Client: A tyrosine on a loop stands out at this site, touched by two of my minibinder's helices. The target is a DUF3841 domain-containing protein from Eubacteriales.

Target sequence: MKVDKTVTMWSGQQEIVMDTLNKTGRYVVKKSYVEDKYKETAWIFREAYQYLAQCAKELIPKPADAESPIWNYKYAHHIYGSEGMYYLELGIPKEKLIIFDTRKWNRILNLNYVGKSEQEEEEFQKWIEKRGIRDNLDIFSTSFYPIEKQEIKKSWSNLLEVPVEDDEYIQGMTWELKKEWIQKIEKAQAL

Starting binder: GSFFEDEFLGGLVPESPYLLVGMFLRILLKKGEKNKDSGKFNRLFKEWKEKAEEFEKLYKEIEAEEDEKKKIKKNIELSKIFKEVFEIFAEIMQ

Predicted structure:
Amino acid sequence: MKVDKTVTMWSGQQEIVMDTLNKTGRYVVKKSYVEDKYKETAWIFREAYQYLAQCAKELIPKPADAESPIWNYKYAHHIYGSEGMYYLELGIPKEKLIIFDTRKWNRILNLNYVGKSEQEEEEFQKWIEKRGIRDNLDIFSTSFYPIEKQEIKKSWSNLLEVPVEDDEYIQGMTWELKKEWIQKIEKAQAL
Amino acid sequence: GSFFEDEFLGGLVPESPYLLVGMFLRILLKKGEKNKDSGKFNRLFKEWKEKAEEFEKLYKEIEAEEDEKKKIKKNIELSKIFKEVFEIFAEIMQ
Repeated sequence: MKVDKTVTMWSGQQEIVMDTLNKTGRYVVKKSYVEDKYKETAWIFREAYQYLAQCAKELIPKPADAESPIWNYKYAHHIYGSEGMYYLELGIPKEKLIIFDTRKWNRILNLNYVGKSEQEEEEFQKWIEKRGIRDNLDIFSTSFYPIEKQEIKKSWSNLLEVPVEDDEYIQGMTWELKKEWIQKIEKAQAL
Repeated sequence: GSFFEDEFLGGLVPESPYLLVGMFLRILLKKGEKNKDSGKFNRLFKEWKEKAEEFEKLYKEIEAEEDEKKKIKKNIELSKIFKEVFEIFAEIMQ
């Protein structure tokens, strides 16, 4: 028996993804989400997603046809479900999975500083308040705060450099899904 | 397609949509300063706030829920409400 090289994770996927997996055995996100159709707000998500994709390419080779990560979670209850969604239990090869703290990822999605501790994050908040900054979105939406923007973006390395210590916050990404990774399929039902 | 019709946003919205709703509110307040006399803006912003309050109520119920299957069911309901919150937001921002 080979030593276990897989990590059990959960992913919520729509029927079209399941159809693709059944037809070809493989799914990737083939169209970039960086389209500018949400003009005034799309830049927020673009900043965070571009950061993660750039860092992830350096850790796990990105297939040429994959344009965006595919999310997975430690537990099925972490999935924001939708009606008709399939909840997939996946055995993912360790070398194809990047794991991080969902709380740190959520801070990046909100263009916030990511500290190694809550105290560090509180200290950063005090630091920008002393500089008259009340809303950190202004750091990214204007050109007035280049130093503060640099400090925030530098802090994002803590996403992948600081290990997740609490299983309740384990989130992951892969560049692809493979049918052979599926260990269990559960169909969500609306109340 | 819309923001929520893409494959990592429909059922793959980031795990802290509560923080996204807070960010949307801040953006809408800034837009409101320039649109305070717009009947369309004021009507849509009122609708948005009502849905955001519905979202926040259910989000807090999910945080308090300890049963895994109930959490999954409530998260499905939450994602429906969040879709509405985002669709109204997107209409305002057009």

Consultant: That is target Tyr80, which meets binder Pro17 and Leu78. Every structure and outcome here comes from a computer prediction, with nothing measured in a lab.

Client: What does N35L do, in a binder loop?

Consultant: Predicted affinity is about the same. Neither asparagine nor leucine keeps in touch with the target, although the binder's pose moves. The start remains the parent sequence, meaning the best design so far.

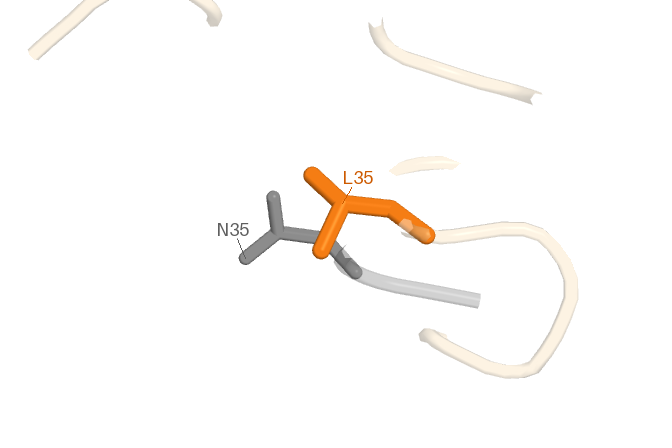
N35L, with no target residue near enough to draw; close-ups show the old side chain gray, the new one orange and target residues blue. Each close-up shows one of several predicted models, with close polar atoms joined by dashes; the text counts only contacts that most of the models share.

Client: And G1M, at the binder's tip?

Consultant: It is predicted to be harmless. Neither residue engages the target consistently. The binder resettles and its Met93 leaves target Glu40.

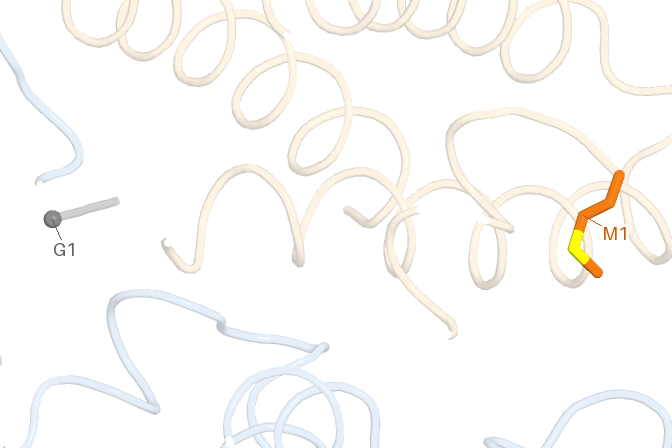
G1M, with the old binder laid onto the new pose and no target residue nearby.

Client: What about F3V, in helix 1?

Consultant: Predicted affinity holds level. Phenylalanine has no lasting partner here, and valine only grazes target Lys37 in a shifted pose.

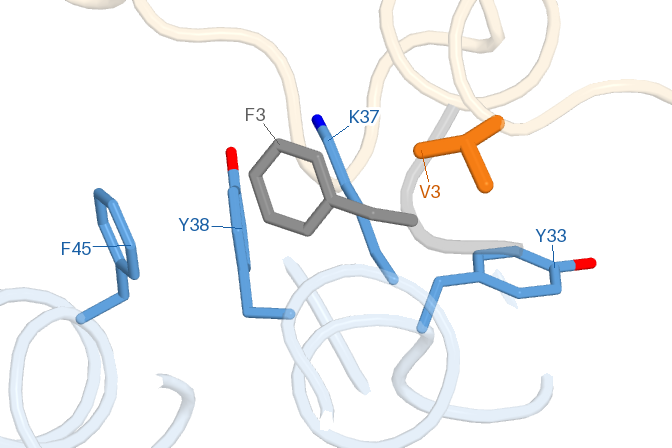
F3V beside target Tyr33, Lys37, Tyr38 and Phe45.

Client: How does I76L fare, in helix 4?

Consultant: It is predicted to be tolerated. Leucine keeps isoleucine's contacts with target Gly81 and Ser82 and reaches Ala188, while salt bridges elsewhere to target Asp135 and Glu83 break.

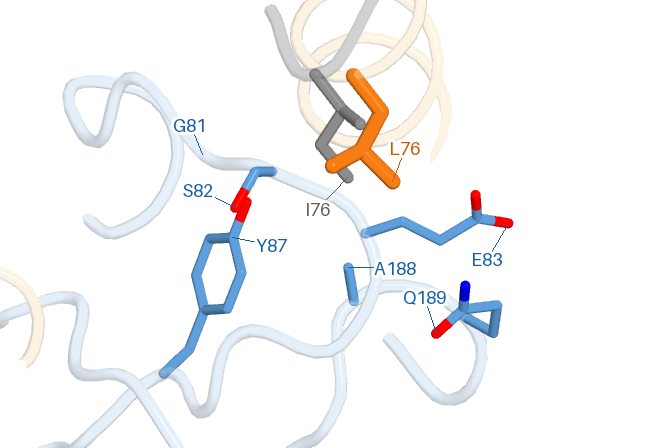
I76L near target Gly81, Ser82 and Ala188.

Client: And I76M?

Consultant: Again, predicted affinity hardly moves. Methionine stays against target Gly81 and trades Ser82 for Ala188. The position seems to accept several nonpolar shapes.

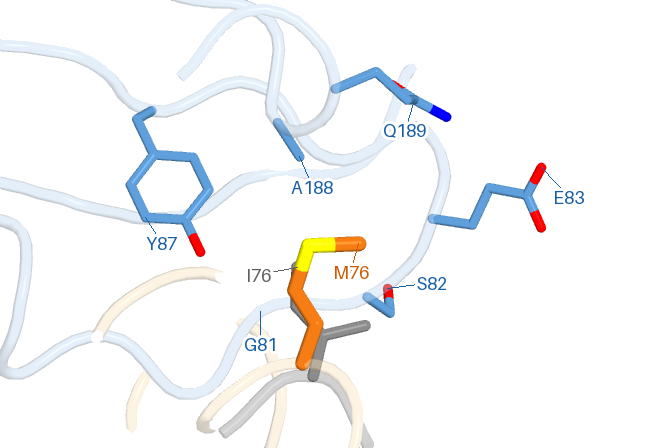
I76M near target Gly81, Ser82 and Ala188.

Client: What happens with F8Q, in helix 1?

Consultant: The mutation is computed to be neutral. The ring lies against target Val29 and Ser68; in the altered pose, glutamine meets target Tyr33 instead.

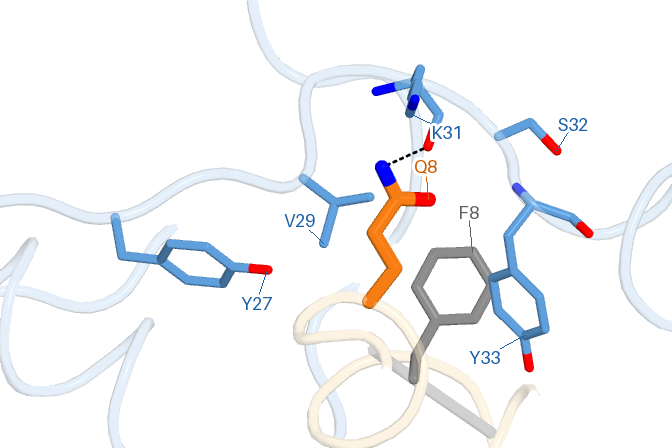
F8Q near target Val29 and Tyr33, with the old binder overlaid on the new pose.

Client: And I72V, in helix 4?

Consultant: Predicted affinity is essentially unchanged. Valine, a carbon smaller, loses target Ala76 but keeps His77 and Tyr87, which apparently suffices.

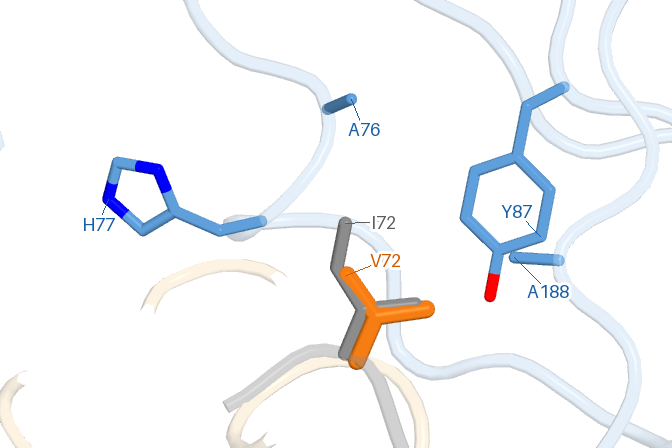
I72V beside target Ala76, His77 and Tyr87.

Client: What about F8N?

Consultant: It is predicted to be harmless. Like glutamine, asparagine swaps the ring's partners for target Tyr33, suggesting that the ring contributes little in this pose. None of these mutations is carried forward.

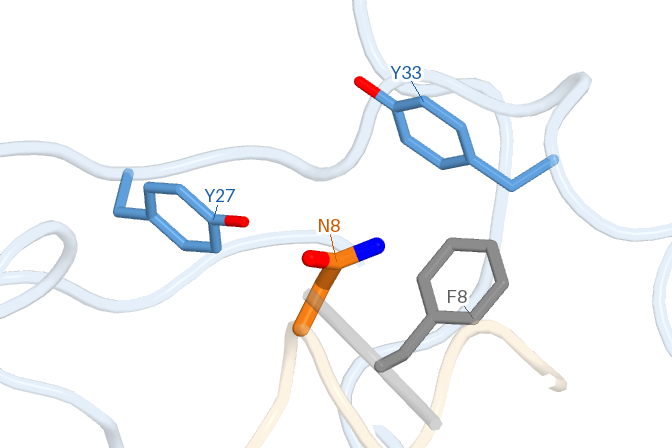
F8N near target Tyr27 and Tyr33, with the old binder overlaid on the new pose.

Client: What does V13T do, in the loop after helix 1?

Consultant: Predicted affinity is much higher, and this design becomes the parent sequence. Valine only brushes target Tyr73 and Tyr80, whereas threonine settles against Tyr73 and Thr102. The binder repositions, forming backbone hydrogen bonds from its Gly11 to target Trp105 and Gln171, and from its Glu7 to target Trp71. Replacing a methyl with a hydroxyl may suit these partly polar surroundings and help seat the neighboring backbone.

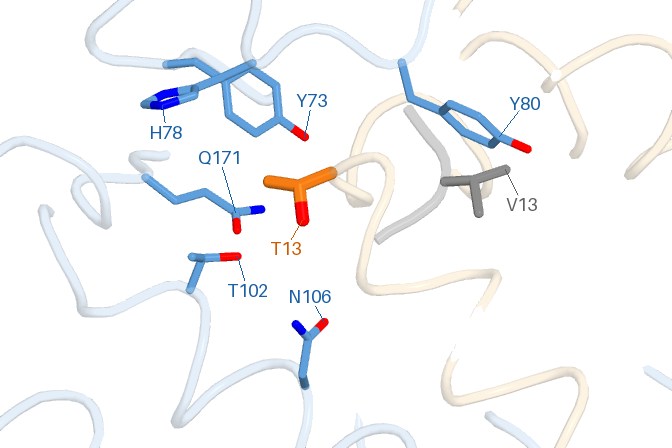
V13T near target Tyr73, Tyr80 and Thr102, with the old binder overlaid on the new pose.

Client: And E7D, in helix 1?

Consultant: Predicted affinity falls, so glutamate stays. Glutamate rests on target Val29 with its backbone bonded to Trp71; the shorter aspartate instead makes a backbone hydrogen bond to target Lys37. Binder Phe8, Phe24 and Phe86 all lose target Phe45, and that lost aromatic packing may explain the cost.

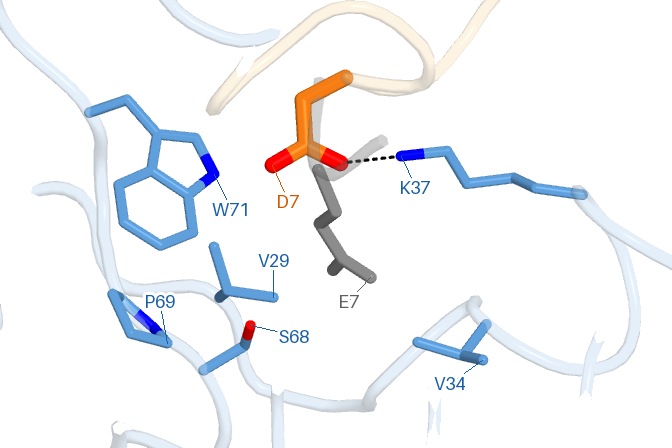
E7D near target Val29, Lys37 and Trp71.

Client: How about F82M, in helix 4?

Consultant: It is predicted to be severely damaging. Both side chains touch target Tyr80, but flexible methionine may support that ring less well than a flat phenyl group. Elsewhere, the binder's backbone loses hydrogen bonds to target Trp71 and Trp105.

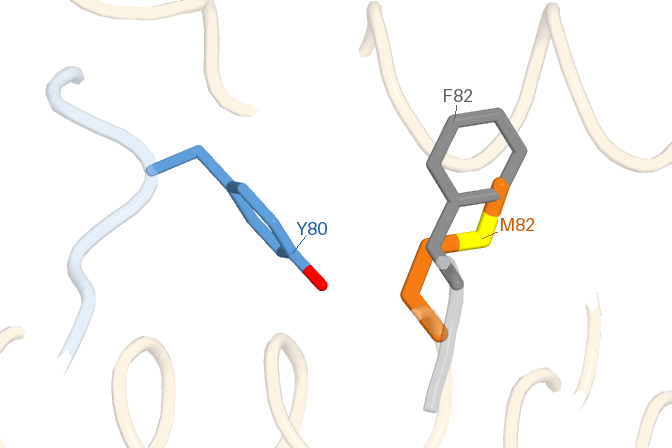
F82M beside target Tyr80.

Client: And L19S, in helix 2?

Consultant: Predicted affinity is far lower. Serine retains leucine's contact with target Asn106 and even hydrogen-bonds to Asn110. However, the pose changes, and helix 1 loses backbone bonds to target Trp71 and Tyr73. The new polar bonds probably cannot replace leucine's nonpolar bulk.

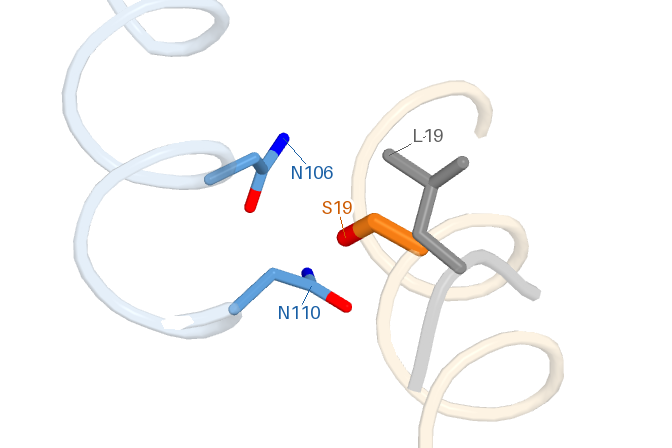
L19S beside target Asn106 and Asn110.

Client: What about G11Y, at the end of helix 1?

Consultant: That is computed to be strongly unfavorable. Tyrosine gains packing with target Tyr49 and Trp71 and a backbone hydrogen bond to Tyr73, but gives up glycine's backbone bonds to Trp105 and Gln171. A bulky side chain plausibly prevents that close approach.

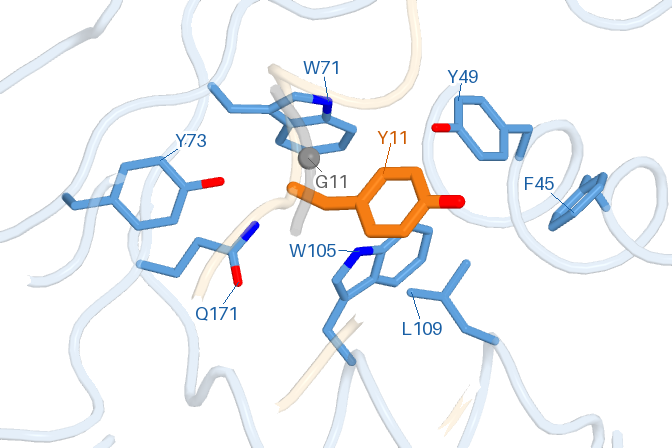
G11Y among target Tyr49, Trp71, Tyr73, Trp105 and Gln171.

Client: And F8L?

Consultant: It is predicted to be tolerated, without gain. In this parent sequence, binder Phe8 lies against target Phe45 and Tyr49, and leucine keeps Phe45. Binder Glu7 loses its bond to target Trp71, so that bond alone is unlikely to explain the earlier drops.

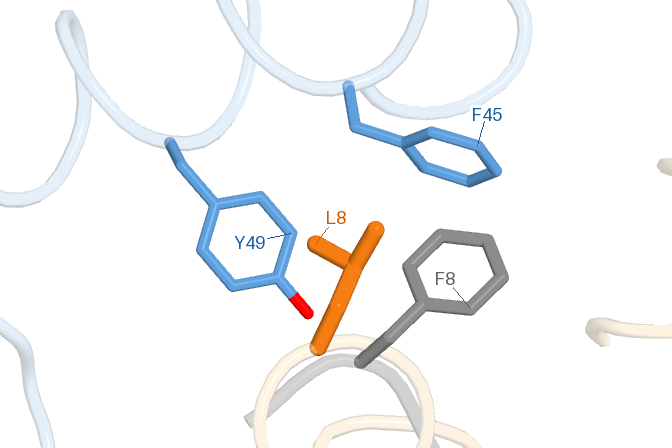
F8L beside target Phe45 and Tyr49.

Client: What does F8W do?

Consultant: Predicted affinity falls steeply. Tryptophan leaves target Phe45 and Tyr49 for a backbone hydrogen bond to Lys37 as the binder shifts. It may be too large for a spot that accommodates phenylalanine or leucine. Glutamine and asparagine are no guide here, since their comparison is with the starting pose. The parent sequence still carries only V13T.

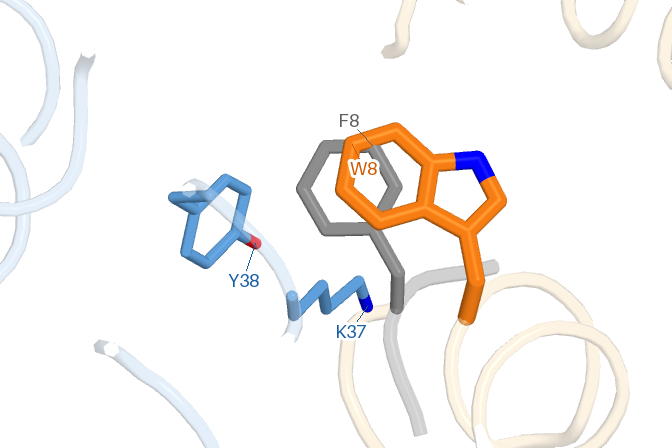
F8W near target Lys37 and Tyr38, with the old binder overlaid on the new pose.

Client: How does P17Q fare, in helix 2?

Consultant: It is predicted to be helpful and joins the parent sequence. Glutamine touches target Tyr80 just as proline does, so that contact doesn't explain the gain. Elsewhere, binder Pro14 reaches target His78 and the backbone of binder Phe8 bonds to target Tyr49, while binder Gly11 lets go of target Trp105. Removing proline may let the helix relax.

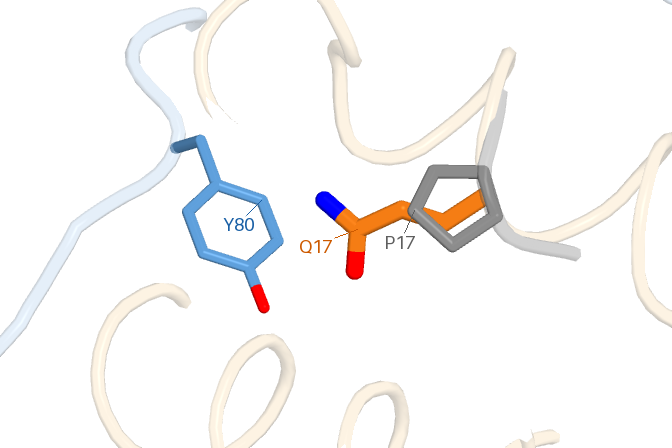
P17Q beside target Tyr80.

Client: And F86W, in helix 4?

Consultant: Predicted affinity stays about level, so phenylalanine remains. Both rings contact target Tyr38, Thr41 and Phe45. Tryptophan adds a hydrogen bond to Thr41, perhaps offset by binder Leu20 and Phe24 leaving target Phe45.

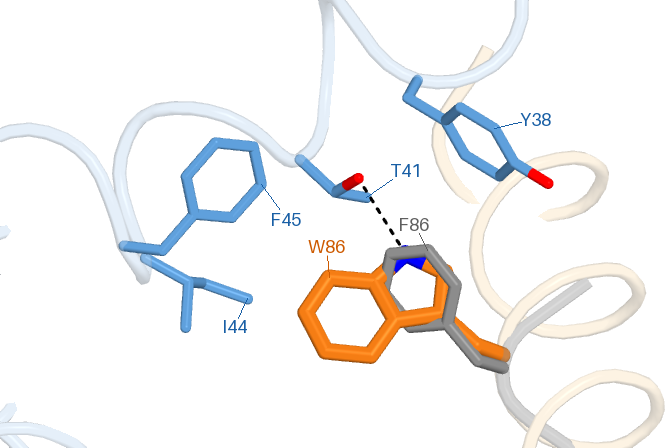
F86W beside target Tyr38, Thr41 and Phe45.

Client: What about G10P, in helix 1?

Consultant: Predicted affinity rises, and the mutation is kept. Proline preserves glycine's backbone hydrogen bond to target Tyr73 and lays its ring against Tyr80, while binder Phe3 gains target Val34 and Tyr38. Proline often pairs well with aromatic rings, and may also stiffen this stretch.

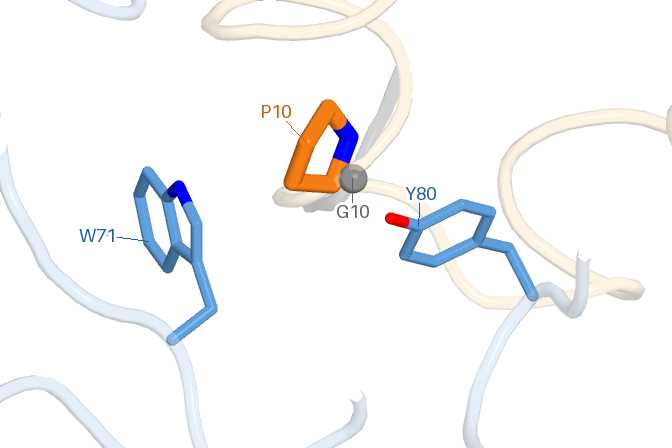
G10P near target Trp71 and Tyr80.

Client: Which design ranks highest overall?

Consultant: The one combining V13T, P17Q and G10P. Its predicted affinity is far higher than the start's, and its interface is modelled with confidence.

Final binder: GSFFEDEFLPGLTPESQYLLVGMFLRILLKKGEKNKDSGKFNRLFKEWKEKAEEFEKLYKEIEAEEDEKKKIKKNIELSKIFKEVFEIFAEIMQ

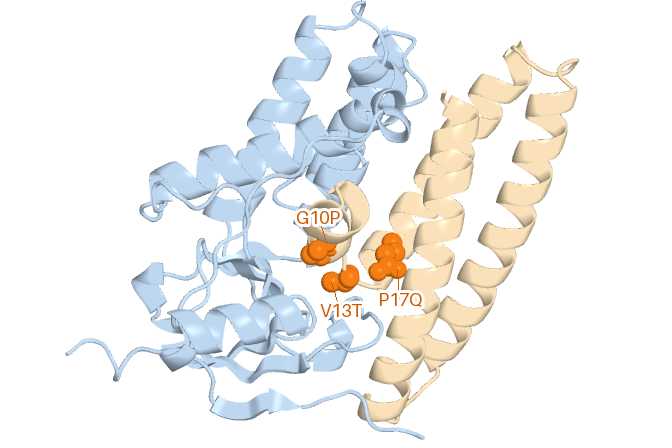
The final complex, with the target pale blue, the binder pale orange and side chains that differ from the start as orange spheres.

Client: So what does this target want from a binder?

Consultant: The predictions favor a close fit of helix 1 and the following loop against the target's aromatic residues. On the binder, that means threonine at 13 against target Tyr73, proline at 10 against target Tyr80, glycine at 11 bonding to target Trp105 and Gln171, and phenylalanine or leucine at 8 against target Phe45. They also favor binder Glu7, Gln17, Leu19 and Phe82.

Binder positions 72 and 76 accept modest nonpolar swaps. Binder Arg26 and Lys30 form modelled salt bridges with the acidic patch at target Asp135 and Asp138, though no mutation probes their value.

The predictions argue against bulky rings like tyrosine at 11 or tryptophan at 8, a shorter acid at 7, serine at 19 and methionine at 82, even where these bring new contacts.